Designing a nanobody against a TauD/TfdA-like protein

The target was a TauD/TfdA-like domain-containing protein from Acidimicrobiales. The site was mostly loops, bordered by strand residues and an acidic stretch of helix.

Target sequence: MTPAAWKITPLGAALGARVEGVDLRSLSDEAWEAVDVLFSEYLVLAFPDQSLTPAQHVAIGEHFGDPFLHPFLTPIPEHPAILEVLKEEHEIGTFGGEHWHCDISFQSPPAAVSLLLGHEIPPIGGDTLFANQFSAYETLSPQLQDLLEGLQAEHCYPNMAAAPTTAARHPLVRVHPVSGRKAIFVNSAFVSKIDGLADDESDMLLAMLEKHQTRTEFIIRVGWSPGQVLIWDNRATLHYAMNDYPGHRRRLQRVTAMERP

Starting nanobody: DVQLVESGGGLVQPGGSLRLSCAASESIAGFAFLAWYRQGPGEQRELVAVISSGGGSKYADSVKGRFTISRDNAKNMVYLLMSNLRPEDTAVYYCNRFQRRPWGQGTQVTVSS

A model of the two together, with the target as the first chain:
Amino acid sequence: MTPAAWKITPLGAALGARVEGVDLRSLSDEAWEAVDVLFSEYLVLAFPDQSLTPAQHVAIGEHFGDPFLHPFLTPIPEHPAILEVLKEEHEIGTFGGEHWHCDISFQSPPAAVSLLLGHEIPPIGGDTLFANQFSAYETLSPQLQDLLEGLQAEHCYPNMAAAPTTAARHPLVRVHPVSGRKAIFVNSAFVSKIDGLADDESDMLLAMLEKHQTRTEFIIRVGWSPGQVLIWDNRATLHYAMNDYPGHRRRLQRVTAMERP
Amino acid sequence: DVQLVESGGGLVQPGGSLRLSCAASESIAGFAFLAWYRQGPGEQRELVAVISSGGGSKYADSVKGRFTISRDNAKNMVYLLMSNLRPEDTAVYYCNRFQRRPWGQGTQVTVSS
């Protein structure tokens, strides 16, 4: 049951909702149940005007799963579960984010939910795009759905140091553990080959999926403001960080909750 | 199918420089990661450098500070600028989307006095 003080505004037809009137620091069990229902429906929730400490940010993430501790990237001081997403005013490029992906699909278990908190936001630009992977699966012909359902792929992250946590194998179609809906679980950033297919067949199928998964009908664009928390389902969405704010600093902090076994 | 064709290899003296080029048959703007690999005689292919769609790059320790990967999305080109070359840099160099197949023919770099 959604609390009466909450204002729920869909972000677009494809997915996503803004949830106003919520203080994430002090949710009751009933309020958390309401968040879970909204999250299952919308896949991306935007909570504006939050005032979270790092510890509160981590605690909110723990509702959704075990916190991810990155084996190679340096977290913020005293909080190993928080990675900073930072671009300085003078920087032109960044490593990661400016392509369609979901977070941490190169691990097993993969990421369930990401929680991103905006600290310093450009006046214009730096939006995040999301693409609904339930819709991507559901709009395929039945024959293509059947073809994908038996396939697995390896997800790899380009880490120059060899480590076992930089690759994992997953099915191309995942049944969401909460909703039971099916999503395409492939992203062109980390997936290189589909098991059991000849190389040419794999390349052609991956190219078709890449185009299909990111069709405009599946996409919303979400703007940022300082204090906004964006929570999204890595099992059912792809996302893309826009790099269109030259000369402006952008600073956010991310907690990732991994699927529990 | 995107085809990636390597060029720019050759014979160079130790301490010399070369710039390798990789021409794509289609737009590379949406490719999340593009990479250079190399394979020396009797060796396994190794990742040398990777560049993200956002322009950030990472390098193998053996080439850090000497090699520079870059991409020009407008021209559909990826480059590897190699400086202060050593005999151990002798290899066939390959350009590809990170860990994608098939591999091209590569371009030979030979560092010899």

The nanobody met this site mainly through its three binding loops: CDR1 near target His99 and Ala189, CDR2 along Thr94 and Phe95, and CDR3 from Cys156 to the helix. Numbering runs sequentially along each chain, without an antibody scheme. All structures were computed, so every binding effect is a prediction rather than a measurement. Each round altered the working design, the best so far, and only improvements were carried forward.

In the first round, predicted binding under R97L/R100H was severely impaired. In CDR3, Arg97 had formed a salt bridge with target Glu210, while Arg100 hydrogen-bonded to the Val191 backbone and rested against Ser192. The variant could not be placed reliably. Removing two positive charges near an acidic helix may have been responsible, but neither replacement was tested alone.

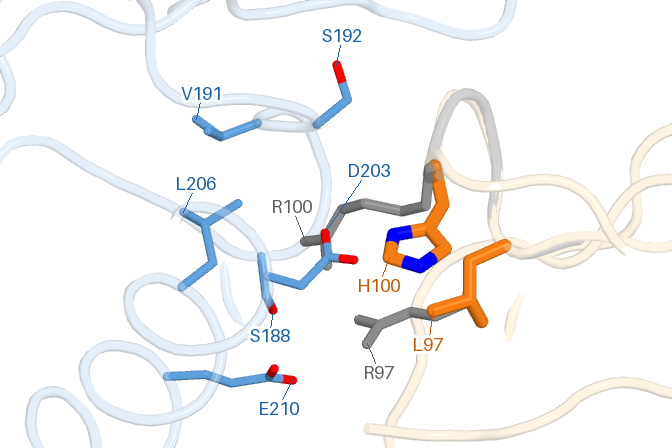
R97L/R100H laid onto the earlier pose near target Val191, Ser192 and Glu210, with old side chains gray, new ones orange and target residues blue. In every panel, a dashed line is a polar contact in that particular model; a bond that most other predictions lack is treated as absent in the text.

The F33Y/G55P/R97M variant came next, and its computed binding was judged far worse. Phe33 in CDR1 had nestled among target Phe95, His99, Pro158, Ala189 and Phe190, whereas Gly55 in CDR2 only grazed the target. Again no dependable pose emerged. A hydroxyl in a largely nonpolar patch, a stiffened loop and the removal of Arg97's charge were all plausible causes.

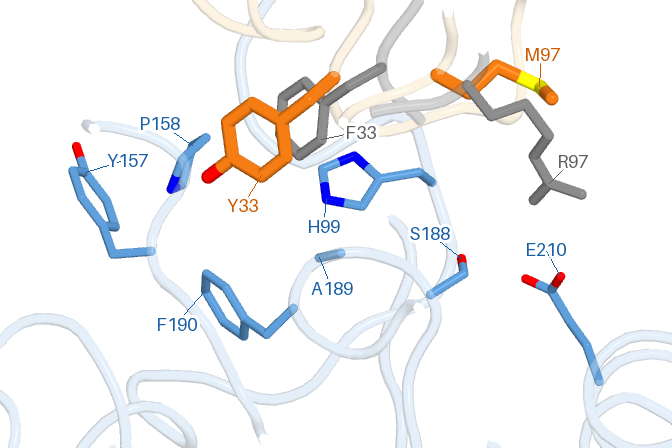
F33Y and R97M with target Pro158, Phe190 and Glu210.

Under A32E/K58Q, interaction with the target was predicted to be favoured. Glu32 in CDR1 kept alanine's contacts with target His99 and Ala189 and added a hydrogen bond to His99. In CDR2, Lys58 had leaned on target Phe95 and Met160; Gln58 stayed against Met160 and hydrogen-bonded to the Pro158 and Met160 backbone, a good use of an amide. The pose also shifted, bringing binder Phe33 onto Tyr157 and binder Arg101 into a salt bridge with Asp203. Both replacements entered the working design.

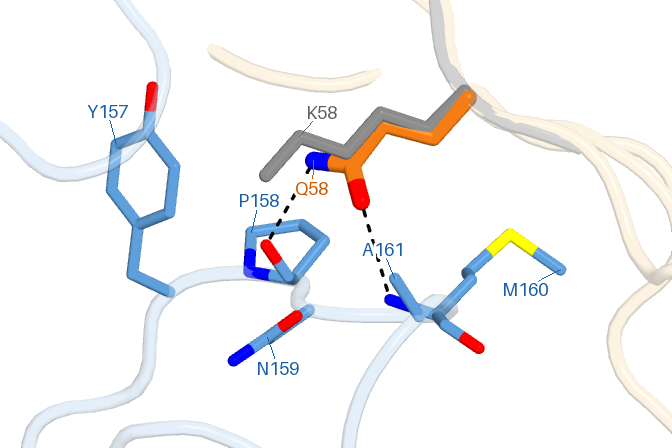
K58Q near target Pro158 and Met160, with the old binder laid onto the new pose.

A29W/E32N/S53H produced looser modelled binding than the working design. Binder positions 29 and 53 had made only glancing contact. Now Trp29 lay against target Thr94 and Glu98 and hydrogen-bonded to Tyr240, while His53 bonded to the Phe95 and Glu98 backbone. However, Asn32 lacked the hydrogen bond to His99, and binder Arg101 lost its bridge to Asp203. The added contacts apparently did not make up for what was disturbed.

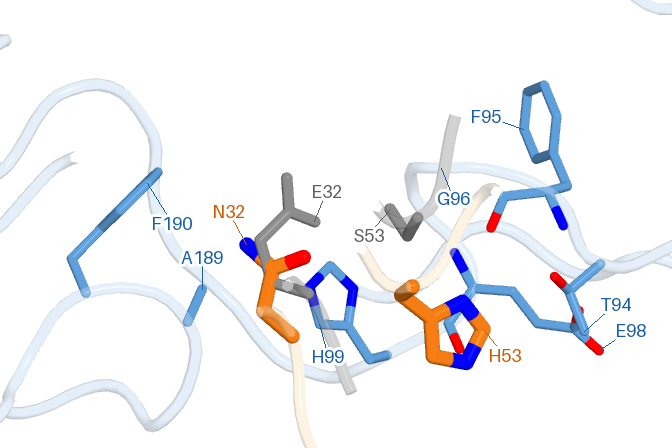
S53H and E32N with target Thr94, Phe95, Glu98 and His99.

Introducing F98L/R100K into CDR3 lowered the predicted affinity. Phe98 had spanned target Cys156, Tyr157 and Pro158, but Leu98 reached only the proline. Lys100 kept arginine's hydrogen bond to the Val191 backbone and missed the one to Ser188. Both positions gave something up, so the cost could not be assigned to either.

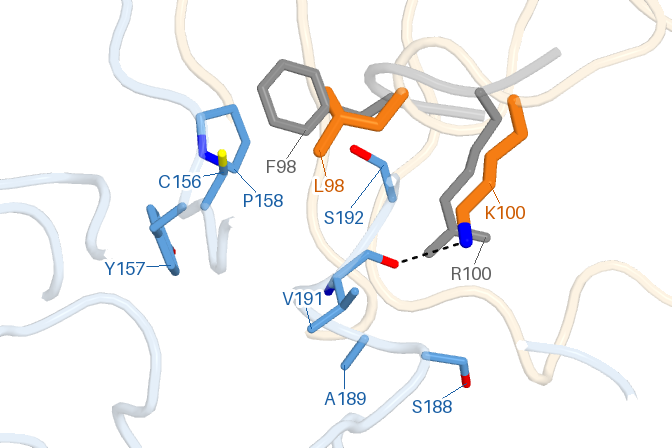
F98L/R100K with target Cys156, Tyr157, Pro158, Ser188 and Val191.

The E32I variant was predicted to bind worse and was dropped. Isoleucine still touched target His99 and Ala189 but could not hydrogen-bond to the histidine, and binder Arg100 lost its bond to Val191. This lone replacement suggested that position 32 needed a hydrogen-bond acceptor such as glutamate's carboxylate more than it needed nonpolar bulk.

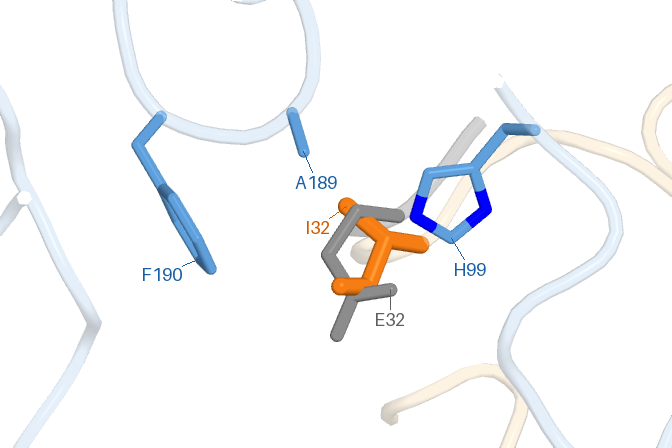
E32I with target His99, Ala189 and Phe190.

Modelled binding under R101L was greatly weakened. Arg101 in CDR3 had formed salt bridges with target Asp199 and Asp203 and a hydrogen bond to the Asp199 backbone. Leucine's side chain could supply none of these, and the variant had no convincing pose. The acidic helix seemed to call for a positive partner.

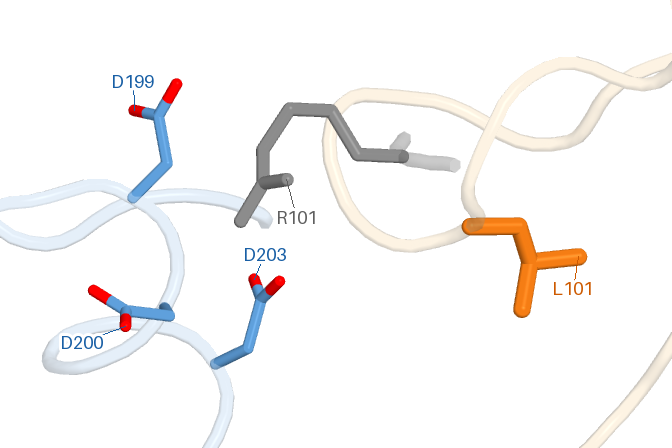
R101L laid onto the earlier pose beside target Asp199, Asp200 and Asp203.

For F33L/F98I, computed binding was judged much poorer. The binder's two rings had shared target Tyr157 and Pro158, with Phe33 also reaching Phe190 and Phe98 reaching Cys156. With both gone, the binder's position became uncertain. The replacements were still hydrophobic, which hinted that the size or flat shape of at least one ring mattered.

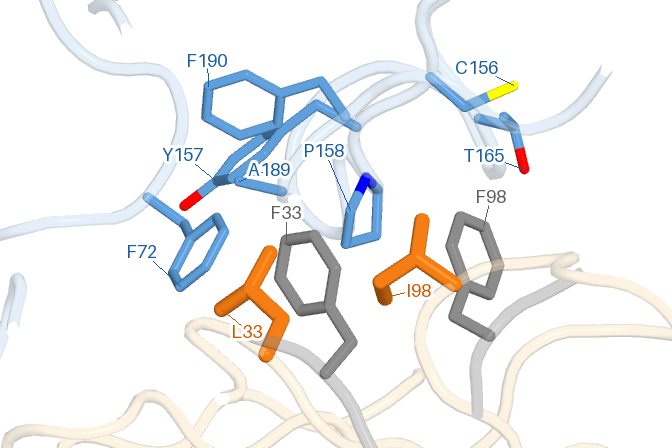
F33L/F98I with target Cys156, Tyr157, Pro158 and Phe190.

Under Q99K, the interaction was expected to be stronger. Gln99 in CDR3 had touched target Cys156 and made a backbone hydrogen bond with Ser192. Lys99 lay against Ser192 and formed a salt bridge with Glu154. That new charge pair probably outweighed the losses elsewhere, including the bridge from binder Arg101 to Asp199. Lys99 joined the working design.

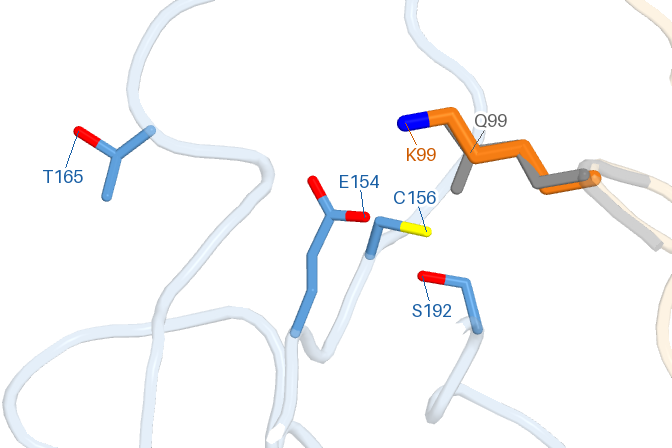
Q99K with target Glu154, Cys156 and Ser192.

G30T/F98R gave far looser predicted binding. Thr30 in CDR1, like glycine, only brushed the target. Arg98 gave up the ring's contacts with target Cys156 and Pro158 and instead hydrogen-bonded to the backbone of Ala189, Phe190 and Val191. Next door, binder Lys99 lost its bridge to Glu154. The new polar bonds appeared to be a poor trade, although a role for Thr30 could not be excluded.

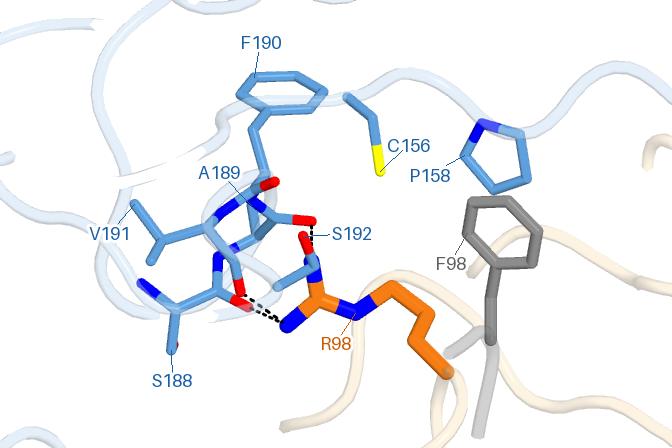
F98R with target Cys156, Pro158, Ala189, Phe190 and Val191.

Introducing F98S alone sharply lowered the modelled affinity. The small serine also left target Cys156 and Pro158, touching Phe190 and bonding to the Ala189 backbone. The pose shifted, and binder Glu32 lost its hold on His99 and Ala189. Phe98 therefore seemed to seat the whole nanobody, consistent with the decline in every variant that replaced it.

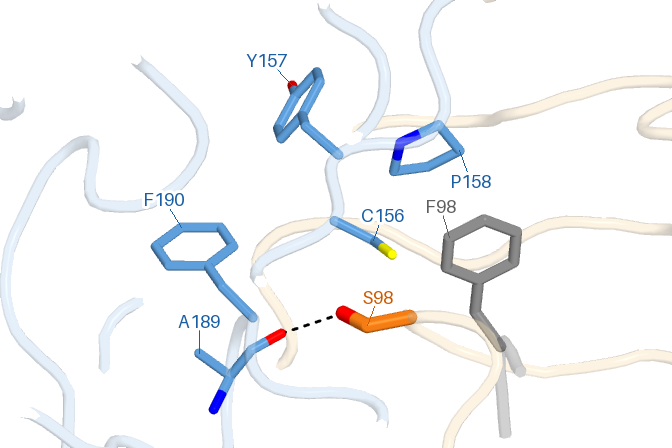
F98S with target Cys156, Pro158, Ala189 and Phe190.

The G30K/S52E/R100K variant was predicted to bind better and became the working design. In CDR2, Ser52 had lacked a steady contact, whereas the longer Glu52 lay against target Tyr157 and hydrogen-bonded to it. Binder Ser53 gained bonds to the Phe95 and Gly97 backbone, and framework Arg71 met Thr94. Lys30 remained peripheral, and this time Lys100 kept the bonds to both Ser188 and Val191. Glu52 offered the most visible explanation, but its contribution was not isolated.

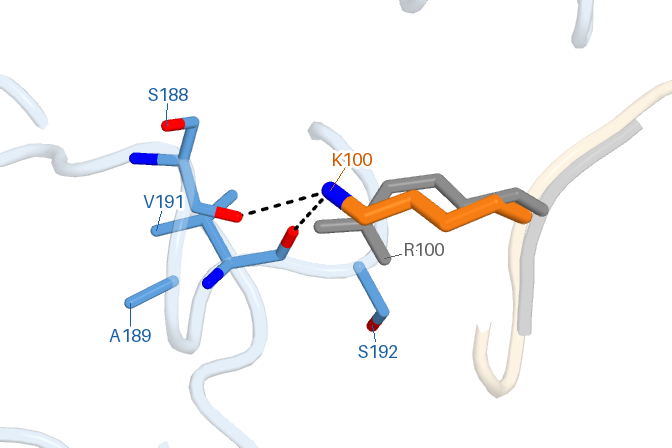
R100K with target Ser188, Ala189, Val191 and Ser192.

Predicted binding under Q58K/K99Q, which restored two starting residues, was impaired. Lys58 still touched target Phe72 and Met160 but traded the bonds to the Pro158 and Met160 backbone for one to Tyr157. Gln99 gave up the bridge to Glu154, and binder Ser53 lost its hydrogen bonds. The result agreed with the earlier gain from Lys99 without separating the two positions.

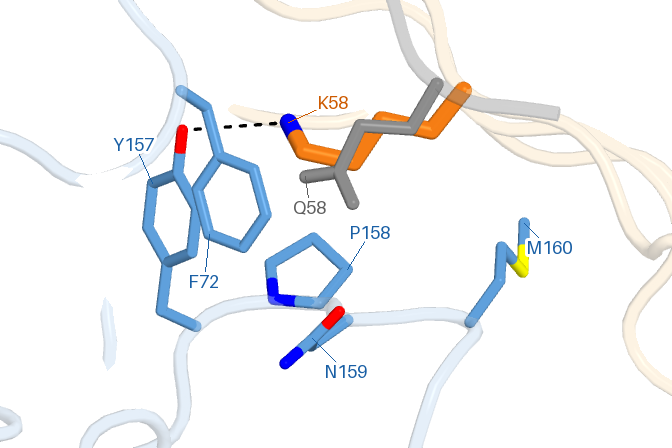
Q58K with target Phe72, Tyr157, Pro158 and Met160.

With S53L, computed binding was judged worse. Leucine lay across target Thr94, Phe95 and Gly96 but lost serine's hydrogen bonds to the Phe95 and Gly97 backbone. Framework Arg71 and Asn73 also lost contacts with that loop. As with histidine earlier, a larger residue may have kept CDR2 from settling against this glycine-rich stretch.

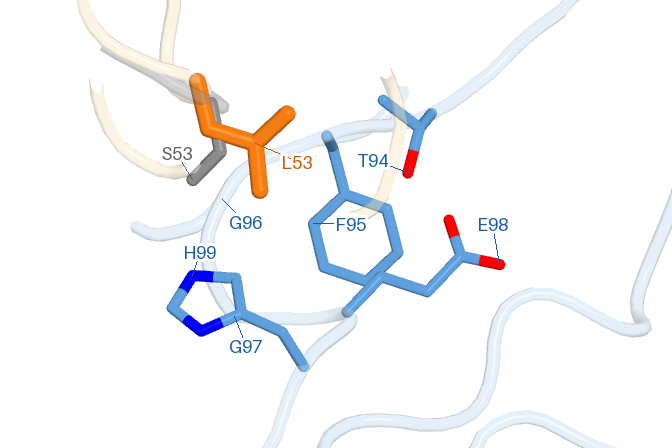
S53L with target Thr94, Phe95, Gly96 and Gly97.

The best design overall was thus the one made with G30K/S52E/R100K, which also carried A32E/K58Q and Q99K. It was predicted to bind far better than the starting nanobody, with a confidently modelled interface.

Final nanobody: DVQLVESGGGLVQPGGSLRLSCAASESIAKFEFLAWYRQGPGEQRELVAVIESGGGSQYADSVKGRFTISRDNAKNMVYLLMSNLRPEDTAVYYCNRFKKRPWGQGTQVTVSS

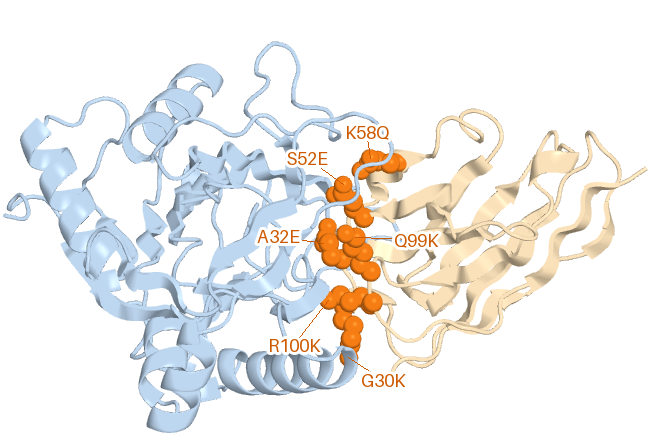
The final complex, with the target pale blue, the binder pale orange and side chains that differ from the start as orange spheres.

For this target, the predictions favour an aromatic core surrounded by well-matched polar groups. Binder Phe98 and Phe33 cover the patch around target Pro158, with the firmer evidence for Phe98. CDR3 does best with positive side chains: Lys99 for Glu154, Arg101 for the acidic helix, and lysine or arginine at 100 for the Ser188 and Val191 backbone. Glutamate at 32 suits target His99, and a small serine at 53 suits the loop around Gly96. Glu52 against Tyr157 and Gln58 against the Pro158 and Met160 backbone look useful, though each arrived with other replacements.

The predictions argue against replacing Phe98 with a small or charged residue, and against aliphatic side chains at 32, 53 or 101. Arg97 is safest left alone, although it was only ever changed alongside other residues. Extra contacts did not help when they came at the expense of the aromatic core or the polar bonds around it.